# Editing a nanobody against cyanobacterial 7,8-dihydroneopterin aldolase

The nanobody covered a mostly helical surface of 7,8-dihydroneopterin aldolase from Cyanophyceae. The patch comprised two helical stretches, the loop between them and a few residues from nearer the N-terminus, and it mixed charged, polar and hydrophobic side chains. All structures and outcomes described here were computed, not measured.

Target sequence: MDILHVKGIRGYGYTGYFDAEQSLGQWFEVDLTFWLDLSVAGKSDDLDDTLDYGQAATITQEIIKTSKFKMVERLADAIATAMLDLDPVDKVKVCLTKCQPPIPEFEGEIQLEIVRSRS

Starting nanobody sequence: QVQLVESGGGLVQPGGSLRLSCAASGFTFSEYTFNWYRQVPGQGLEWVTSIYTLGAALYADSVKGRFTVSRDNPKSTVSLQMNSLKPEDTGVYYCMAIYVEDPDEEHWGQGTQVTVSS

Residues were numbered sequentially along each chain, without an antibody numbering scheme. Every edit was made in the binder, and each trial was built on and compared with the running best, initially the starting nanobody.

## Trial 1: Y52A+L58Q

Y52A+L58Q was predicted to impair binding severely. In CDR2, binder Y52 had rested against target E62 and I63 and hydrogen-bonded to S67, while binder L58 lay against target A78 and T81. Alanine removed the aromatic ring, and glutamine put a polar amide in place of a hydrophobic contact. The variant could not be placed reliably on the target, and either edit may have been responsible.

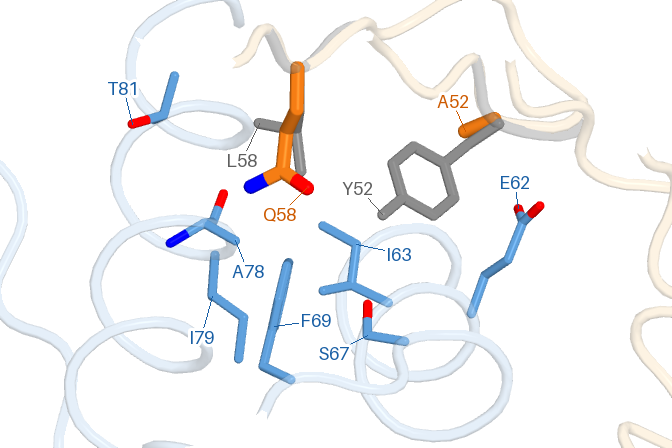
Y52A+L58Q is overlaid on the earlier pose near target E62, I63, S67, A78 and T81, with old side chains gray, new ones orange and target residues blue. Each close-up shows one of several predicted models, with close polar atoms joined by dashes; a bond that most other predictions lack is treated as absent in the text.

## Trial 2: T53V+E106P

With T53V+E106P, predicted binding was greatly reduced. Binder T53 in CDR2 had hydrogen-bonded to target E62 through both backbone and side chain, and binder E106 in CDR3 had formed a salt bridge with target K68. Valine resembles threonine but lacks its hydroxyl, while proline removes the charge and constrains the backbone. Either loss could explain why no dependable binding arrangement emerged.

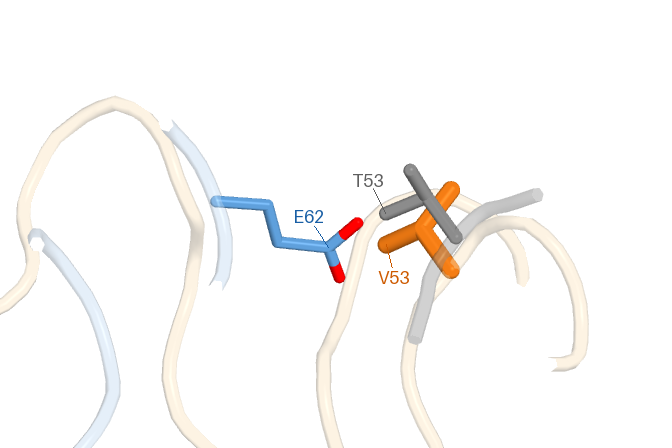
T53V is shown beside target E62.

## Trial 3: V100I+E106Y

V100I+E106Y underperformed the running best in silico. Binder V100 in CDR3 had touched target E62 and T66, and isoleucine added bulk there. Tyrosine at binder position 106 could not supply the negative charge that had paired with target K68. The new contacts were uncertain, leaving both crowding and the missing charge as possible causes.

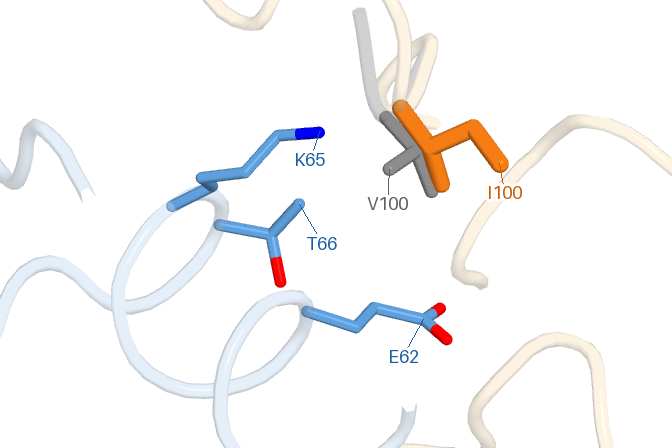
V100I is shown with target E62, K65 and T66.

## Trial 4: Y52W+L58K

Y52W+L58K made the nanobody much less likely to bind, by the model. Tryptophan enlarged the ring that had lain against target E62 and I63 and lacked tyrosine's hydroxyl. Lysine brought a charge to the position facing the small, uncharged target residues A78 and T81. Both were plausible mismatches, although the complex was too uncertain to show either.

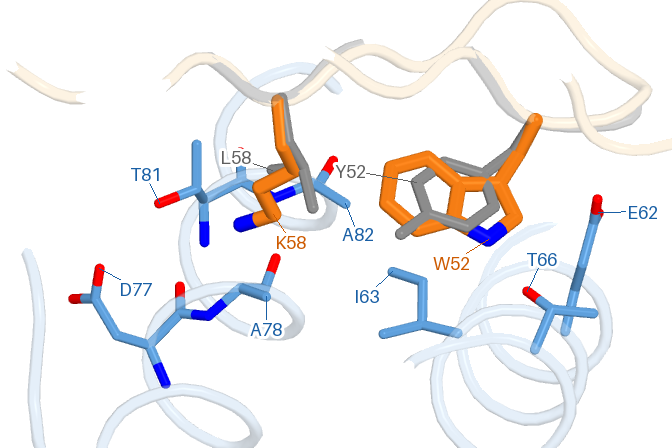
Y52W+L58K is overlaid on the earlier pose near target E62, I63, T66, D77, A78 and T81.

## Trial 5: L54S+D102T

L54S+D102T left predicted binding essentially unchanged. Binder L54 in CDR2 had reached target Q55, T58 and I59, whereas the smaller serine reached only I59. Binder position 102 in CDR3 made no stable contact as either aspartate or threonine. The broader reach of leucine therefore appeared dispensable in this pairing, and neither edit was carried forward.

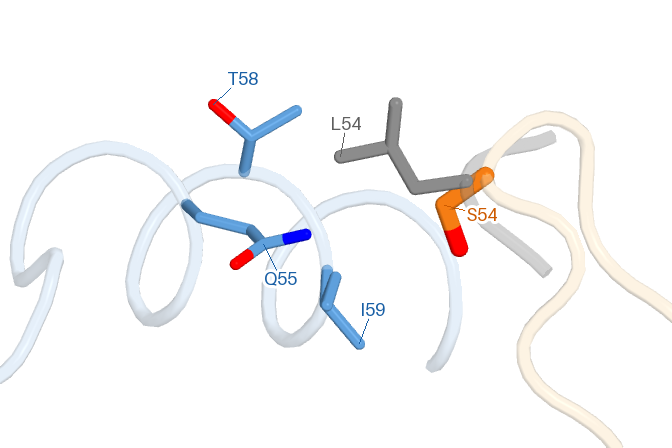
L54S is shown with target Q55, T58 and I59.

## Trial 6: T53V+E101V

T53V+E101V was expected to reduce affinity sharply. The edits removed the hydroxyl that binder T53 had offered to target E62, along with the carboxylate through which binder E101 in CDR3 had paired with target K65. No reliable complex was obtained. This second large loss with T53V cast suspicion on the missing hydroxyl, but both variants also gave up a salt bridge.

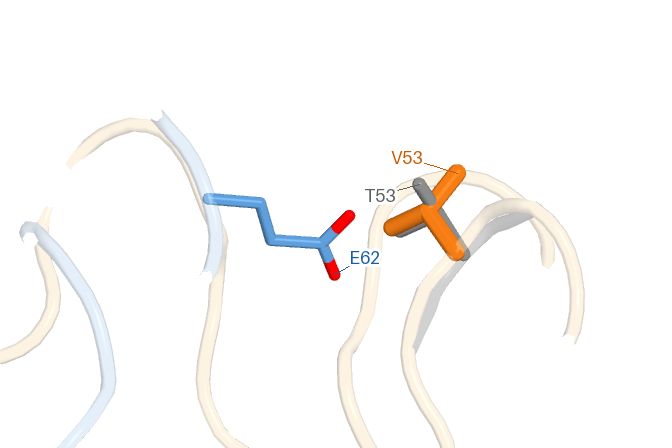
T53V is overlaid on the earlier pose beside target E62.

## Trial 7: A57T

A57T performed about as well as the running best in silico. Neither alanine nor threonine at this CDR2 position held a steady contact with the target, so the larger, more polar side chain apparently had little to engage or disturb. The edit was not kept.

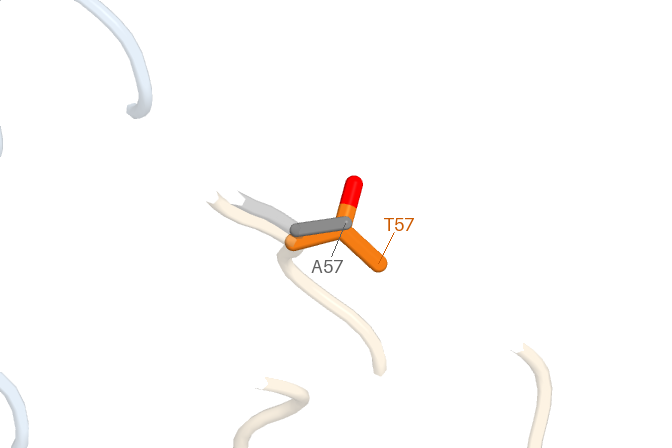
A57T is shown with no target residue close enough to be drawn.

## Trial 8: Y52W+I98V

Predicted binding was much reduced by Y52W+I98V. Tryptophan again replaced the tyrosine that had contacted target E62, I63 and S67, while valine shortened binder I98, a CDR3 residue lying against target T66. The variant's position on the target was unresolved. A poor fit of the larger ring would agree with trial 4, though neither trial tested it alone.

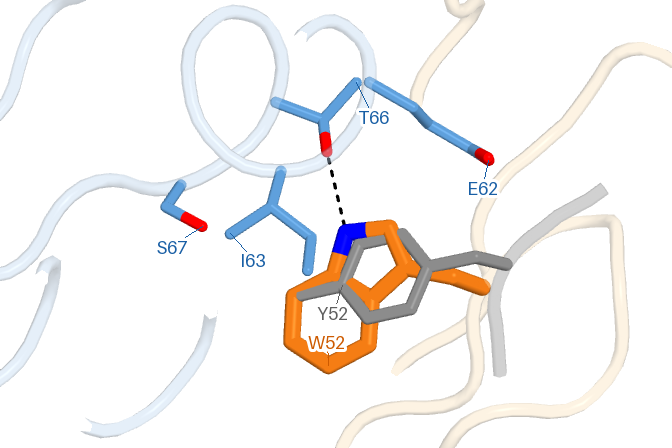
Y52W is shown with target E62, I63, T66 and S67.

## Trial 9: I98A

The single edit I98A was predicted to impair binding. The binder's isoleucine had been in contact with target T66, and with alanine the nanobody had no well-defined placement. A lone methyl group was probably too small to fill the space beside T66 or to support the base of CDR3.

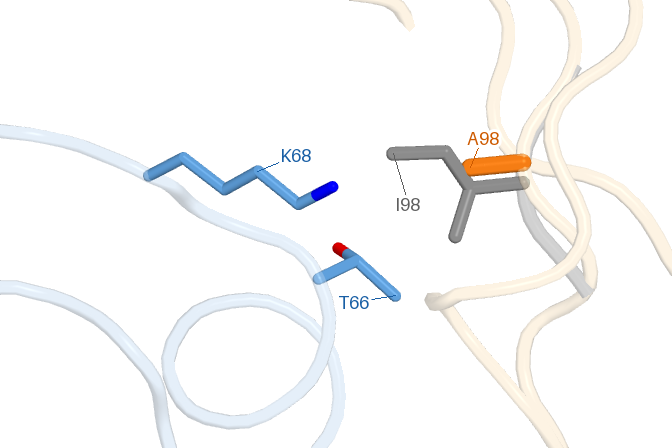
I98A is shown with target T66 and K68.

## Trial 10: T33S+A57T

T33S+A57T was about as likely to bind as the running best, by the model. Binder T33 in CDR1 had hydrogen-bonded to target E62 and pressed against T66, whereas serine only grazed both. Binder position 57 again made no steady contact. A smaller polar residue thus seemed tolerable at position 33 despite the looser fit, but the pair was not retained.

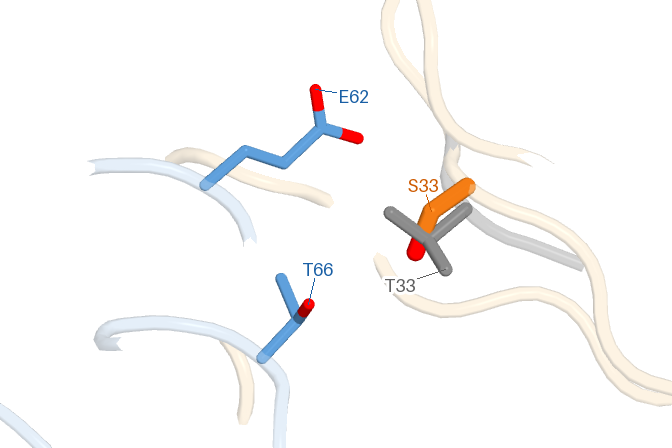
T33S is shown with target E62 and T66.

## Trial 11: P103L

P103L was expected to reduce affinity. Binder P103 in CDR3 had nestled against target Y14 and K65 and made a backbone hydrogen bond to K68. Contacts for leucine could not be assigned with confidence. Since leucine is also hydrophobic, the result suggested that proline's compact shape or its restraint of the loop mattered.

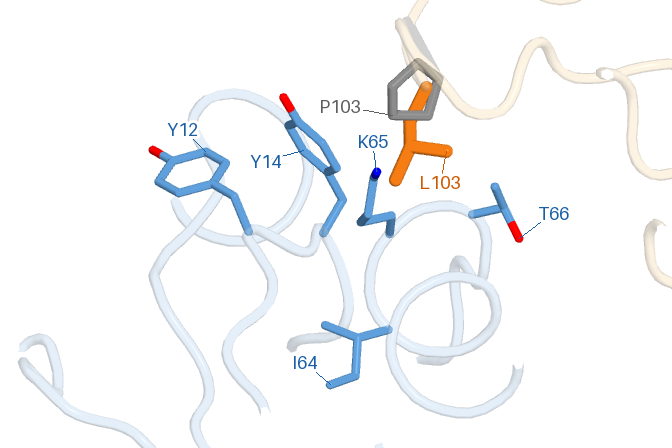
P103L is overlaid on the earlier pose near target Y12, Y14, I64, K65 and T66.

## Trial 12: Y52K

Y52K underperformed by a wide margin in silico. A flexible, charged chain replaced the ring that had covered target E62 and I63, and no credible pose remained. Although lysine might in principle pair with E62, it evidently did not substitute for tyrosine's flat surface and hydrogen bond to target S67. This trial showed that binder position 52 was sensitive on its own.

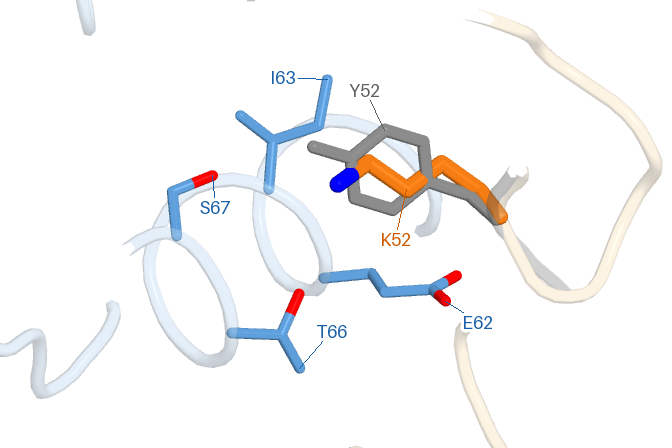
Y52K is overlaid on the earlier pose near target E62, I63, T66 and S67.

## Trial 13: T53H+V100D

T53H+V100D was predicted to impair binding strongly. Binder T53 and V100 had both contacted target E62. Histidine may have been too bulky to preserve threonine's hydrogen bonds, and aspartate may have been repelled by the target's carboxylate. The variant's geometry was too uncertain to distinguish these explanations.

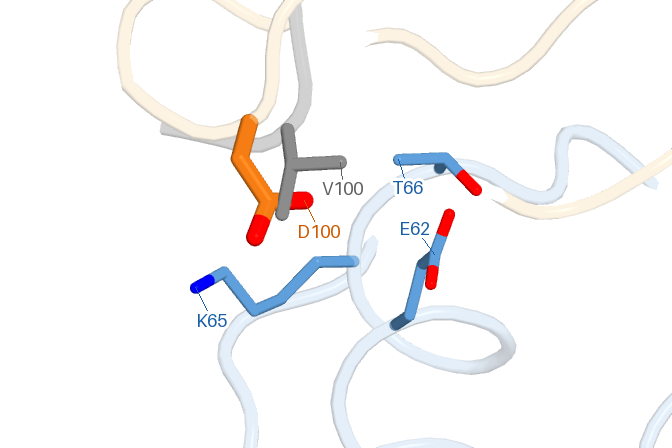
V100D is overlaid on the earlier pose near target E62, K65 and T66.

## Trial 14: L58V

L58V was expected to enhance affinity, and the variant became the running best. Valine preserved leucine's contacts with target A78 and T81, and nearby binder A56 gained a contact with target A82. The shorter side chain, still hydrophobic, may have let CDR2 settle closer to this helix. Glutamine and lysine, tried earlier alongside edits at position 52, had been both longer and more polar.

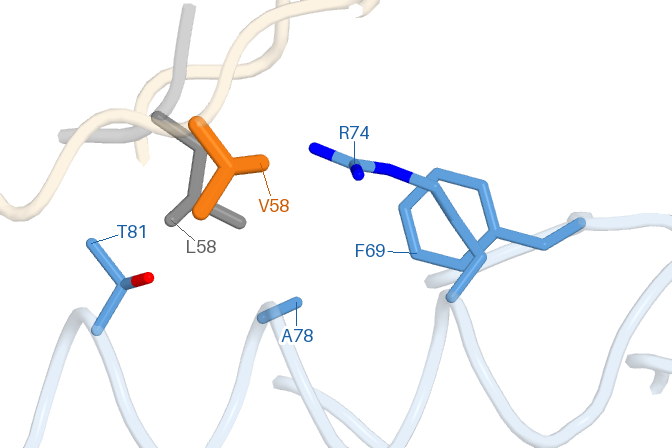
L58V is shown with target F69, R74, A78 and T81.

## Trial 15: F34M+A57T

F34M+A57T outperformed the running best in silico, and both edits were carried forward with L58V. Binder position 34 in CDR1 had no stable target contact before or after, and position 57 only brushed target T81 in both designs. The contacts did not explain the gain. A57T had been neutral in trial 7, but that was before L58V, so the effect could not be assigned to F34M alone.

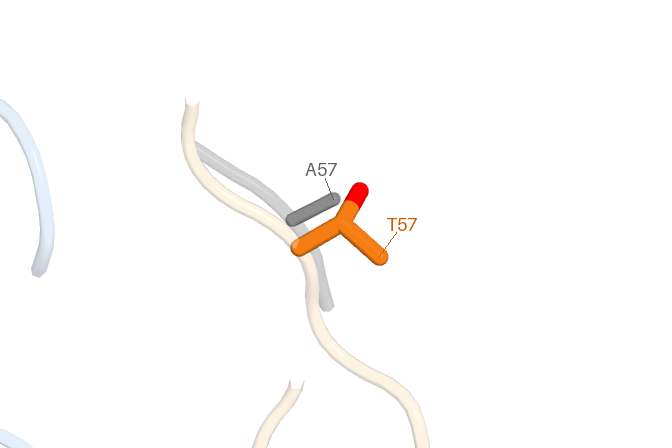
A57T is shown without target residues, none being near enough to draw.

## Trial 16: T33L

With T33L, the nanobody was far less likely to bind, by the model. In the running best, binder T33 had hydrogen-bonded to target E62 and T66 and also lain against T66. Leucine's side chain could form neither bond, and the variant found no reliable placement. Because serine had been tolerated with only marginal contacts, added hydrophobic bulk seemed a likelier cause than the lost bonds alone.

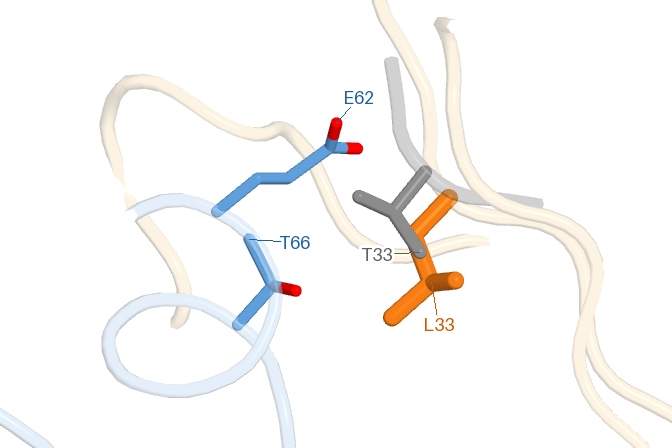
T33L is shown with target E62 and T66.

## Trial 17: I98V

Predicted binding was about unchanged by I98V, which was not kept. Binder I98 had by now contacted both target T66 and K68. Valine retained only T66, which binder V100 now touched as well. Unlike alanine, valine apparently left enough side chain to occupy the site. This also pointed toward Y52W as the main liability in trial 8, although the background differed.

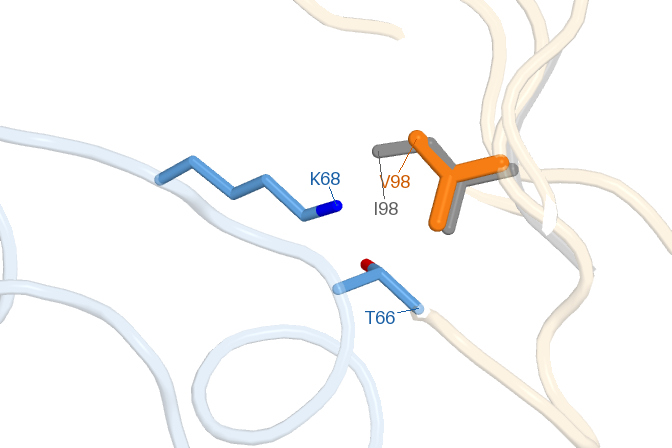
I98V is shown with target T66 and K68.

## Trial 18: I98T+D104R

I98T+D104R was predicted to improve binding, and both edits joined the running best. Binder T98, branched like valine, stayed against target T66. Further along CDR3, binder D104 had scarcely reached target Y14, whereas arginine lay against it and formed a hydrogen bond. Arginine's long chain and flat, hydrogen-donating tip suit a tyrosine partner, though neither edit was tested alone.

The CDR2 contacts also shifted. Binder L54 gained a contact with target T58, binder A56 moved from target A82 to I59, and binder Y52 lost its hydrogen bond to target S67.

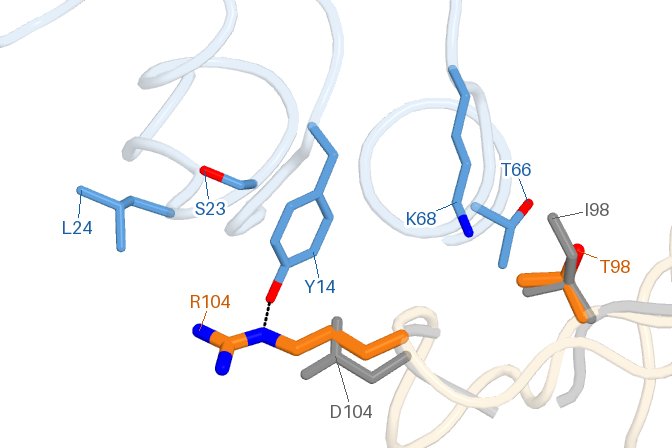
I98T+D104R is shown with target Y14, S23, L24, T66 and K68.

## Trial 19: Y52F+V100A

Y52F+V100A was expected to reduce affinity greatly and was not kept. Binder F52 still covered target E62 and I63, while binder A100 still touched target E62 but lacked valine's backbone hydrogen bond to K65. Elsewhere, binder V58 lost contact with target T81, and binder R104 lost its hydrogen bond to target Y14. A new salt bridge between binder K64 and target D77 did not compensate. These scattered changes suggested a shift of the whole interface, which could not be attributed to either edit alone.

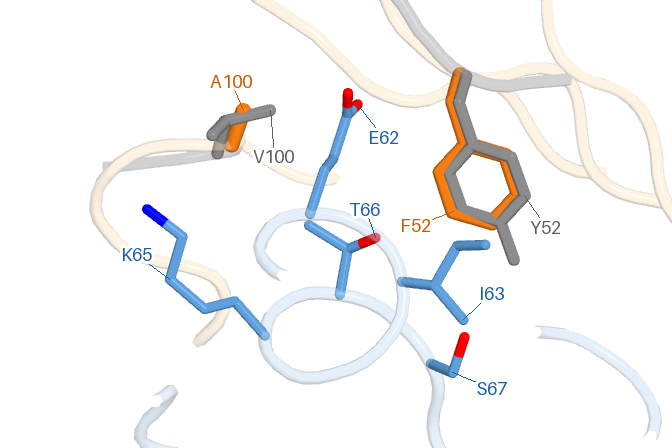
Y52F+V100A is shown with target E62, I63, K65, T66 and S67.

## The resulting design: F34M+A57T+L58V+I98T+D104R

The overall best design came from trial 18 and carried F34M+A57T+L58V+I98T+D104R. It far outperformed the starting nanobody in silico, and its interface was predicted with confidence.

Final nanobody sequence: QVQLVESGGGLVQPGGSLRLSCAASGFTFSEYTMNWYRQVPGQGLEWVTSIYTLGATVYADSVKGRFTVSRDNPKSTVSLQMNSLKPEDTGVYYCMATYVEDPREEHWGQGTQVTVSS

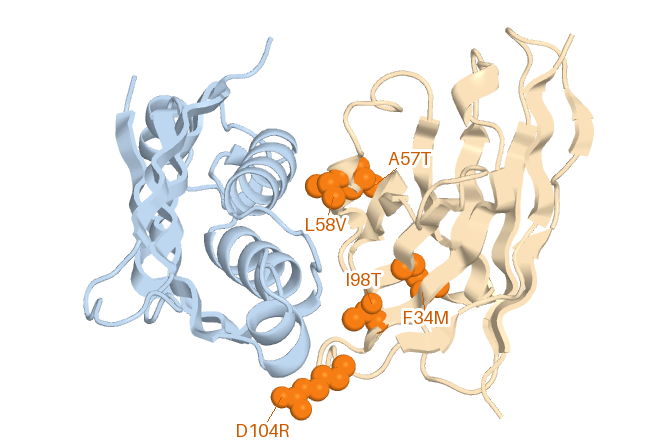
The whole final complex is shown with the target pale blue, the binder pale orange and the side chains of F34M+A57T+L58V+I98T+D104R as orange spheres.

## What this target wants from a binder

The predictions favored an interface centered on target E62 and T66. Around E62, they favored a small hydroxyl-bearing residue at binder position 33, tyrosine at 52, threonine at 53 and valine at 100, although positions 53 and 100 were only edited alongside others. Against target T66, binder position 98 accepted the branched side chains of isoleucine, valine and threonine.

On one flank, a compact hydrophobic valine at binder position 58 suited target A78 and T81. On the other, the favored design set binder P103 against target Y14, K65 and T66, extended binder R104 to target Y14, and paired the acidic binder E106 with target K68. Binder positions 54 and 102 appeared more permissive, while M34 and T57 helped as a pair without a clear contact to explain it.

The predictions argued directly against leucine at binder position 33 or 103, lysine at 52 and alanine at 98. On the weaker evidence of paired edits, they also disfavored other replacements of Y52, T53 or V100, long polar side chains at 58, and removal of the binder glutamates at 101 and 106 that had paired with the target's lysines.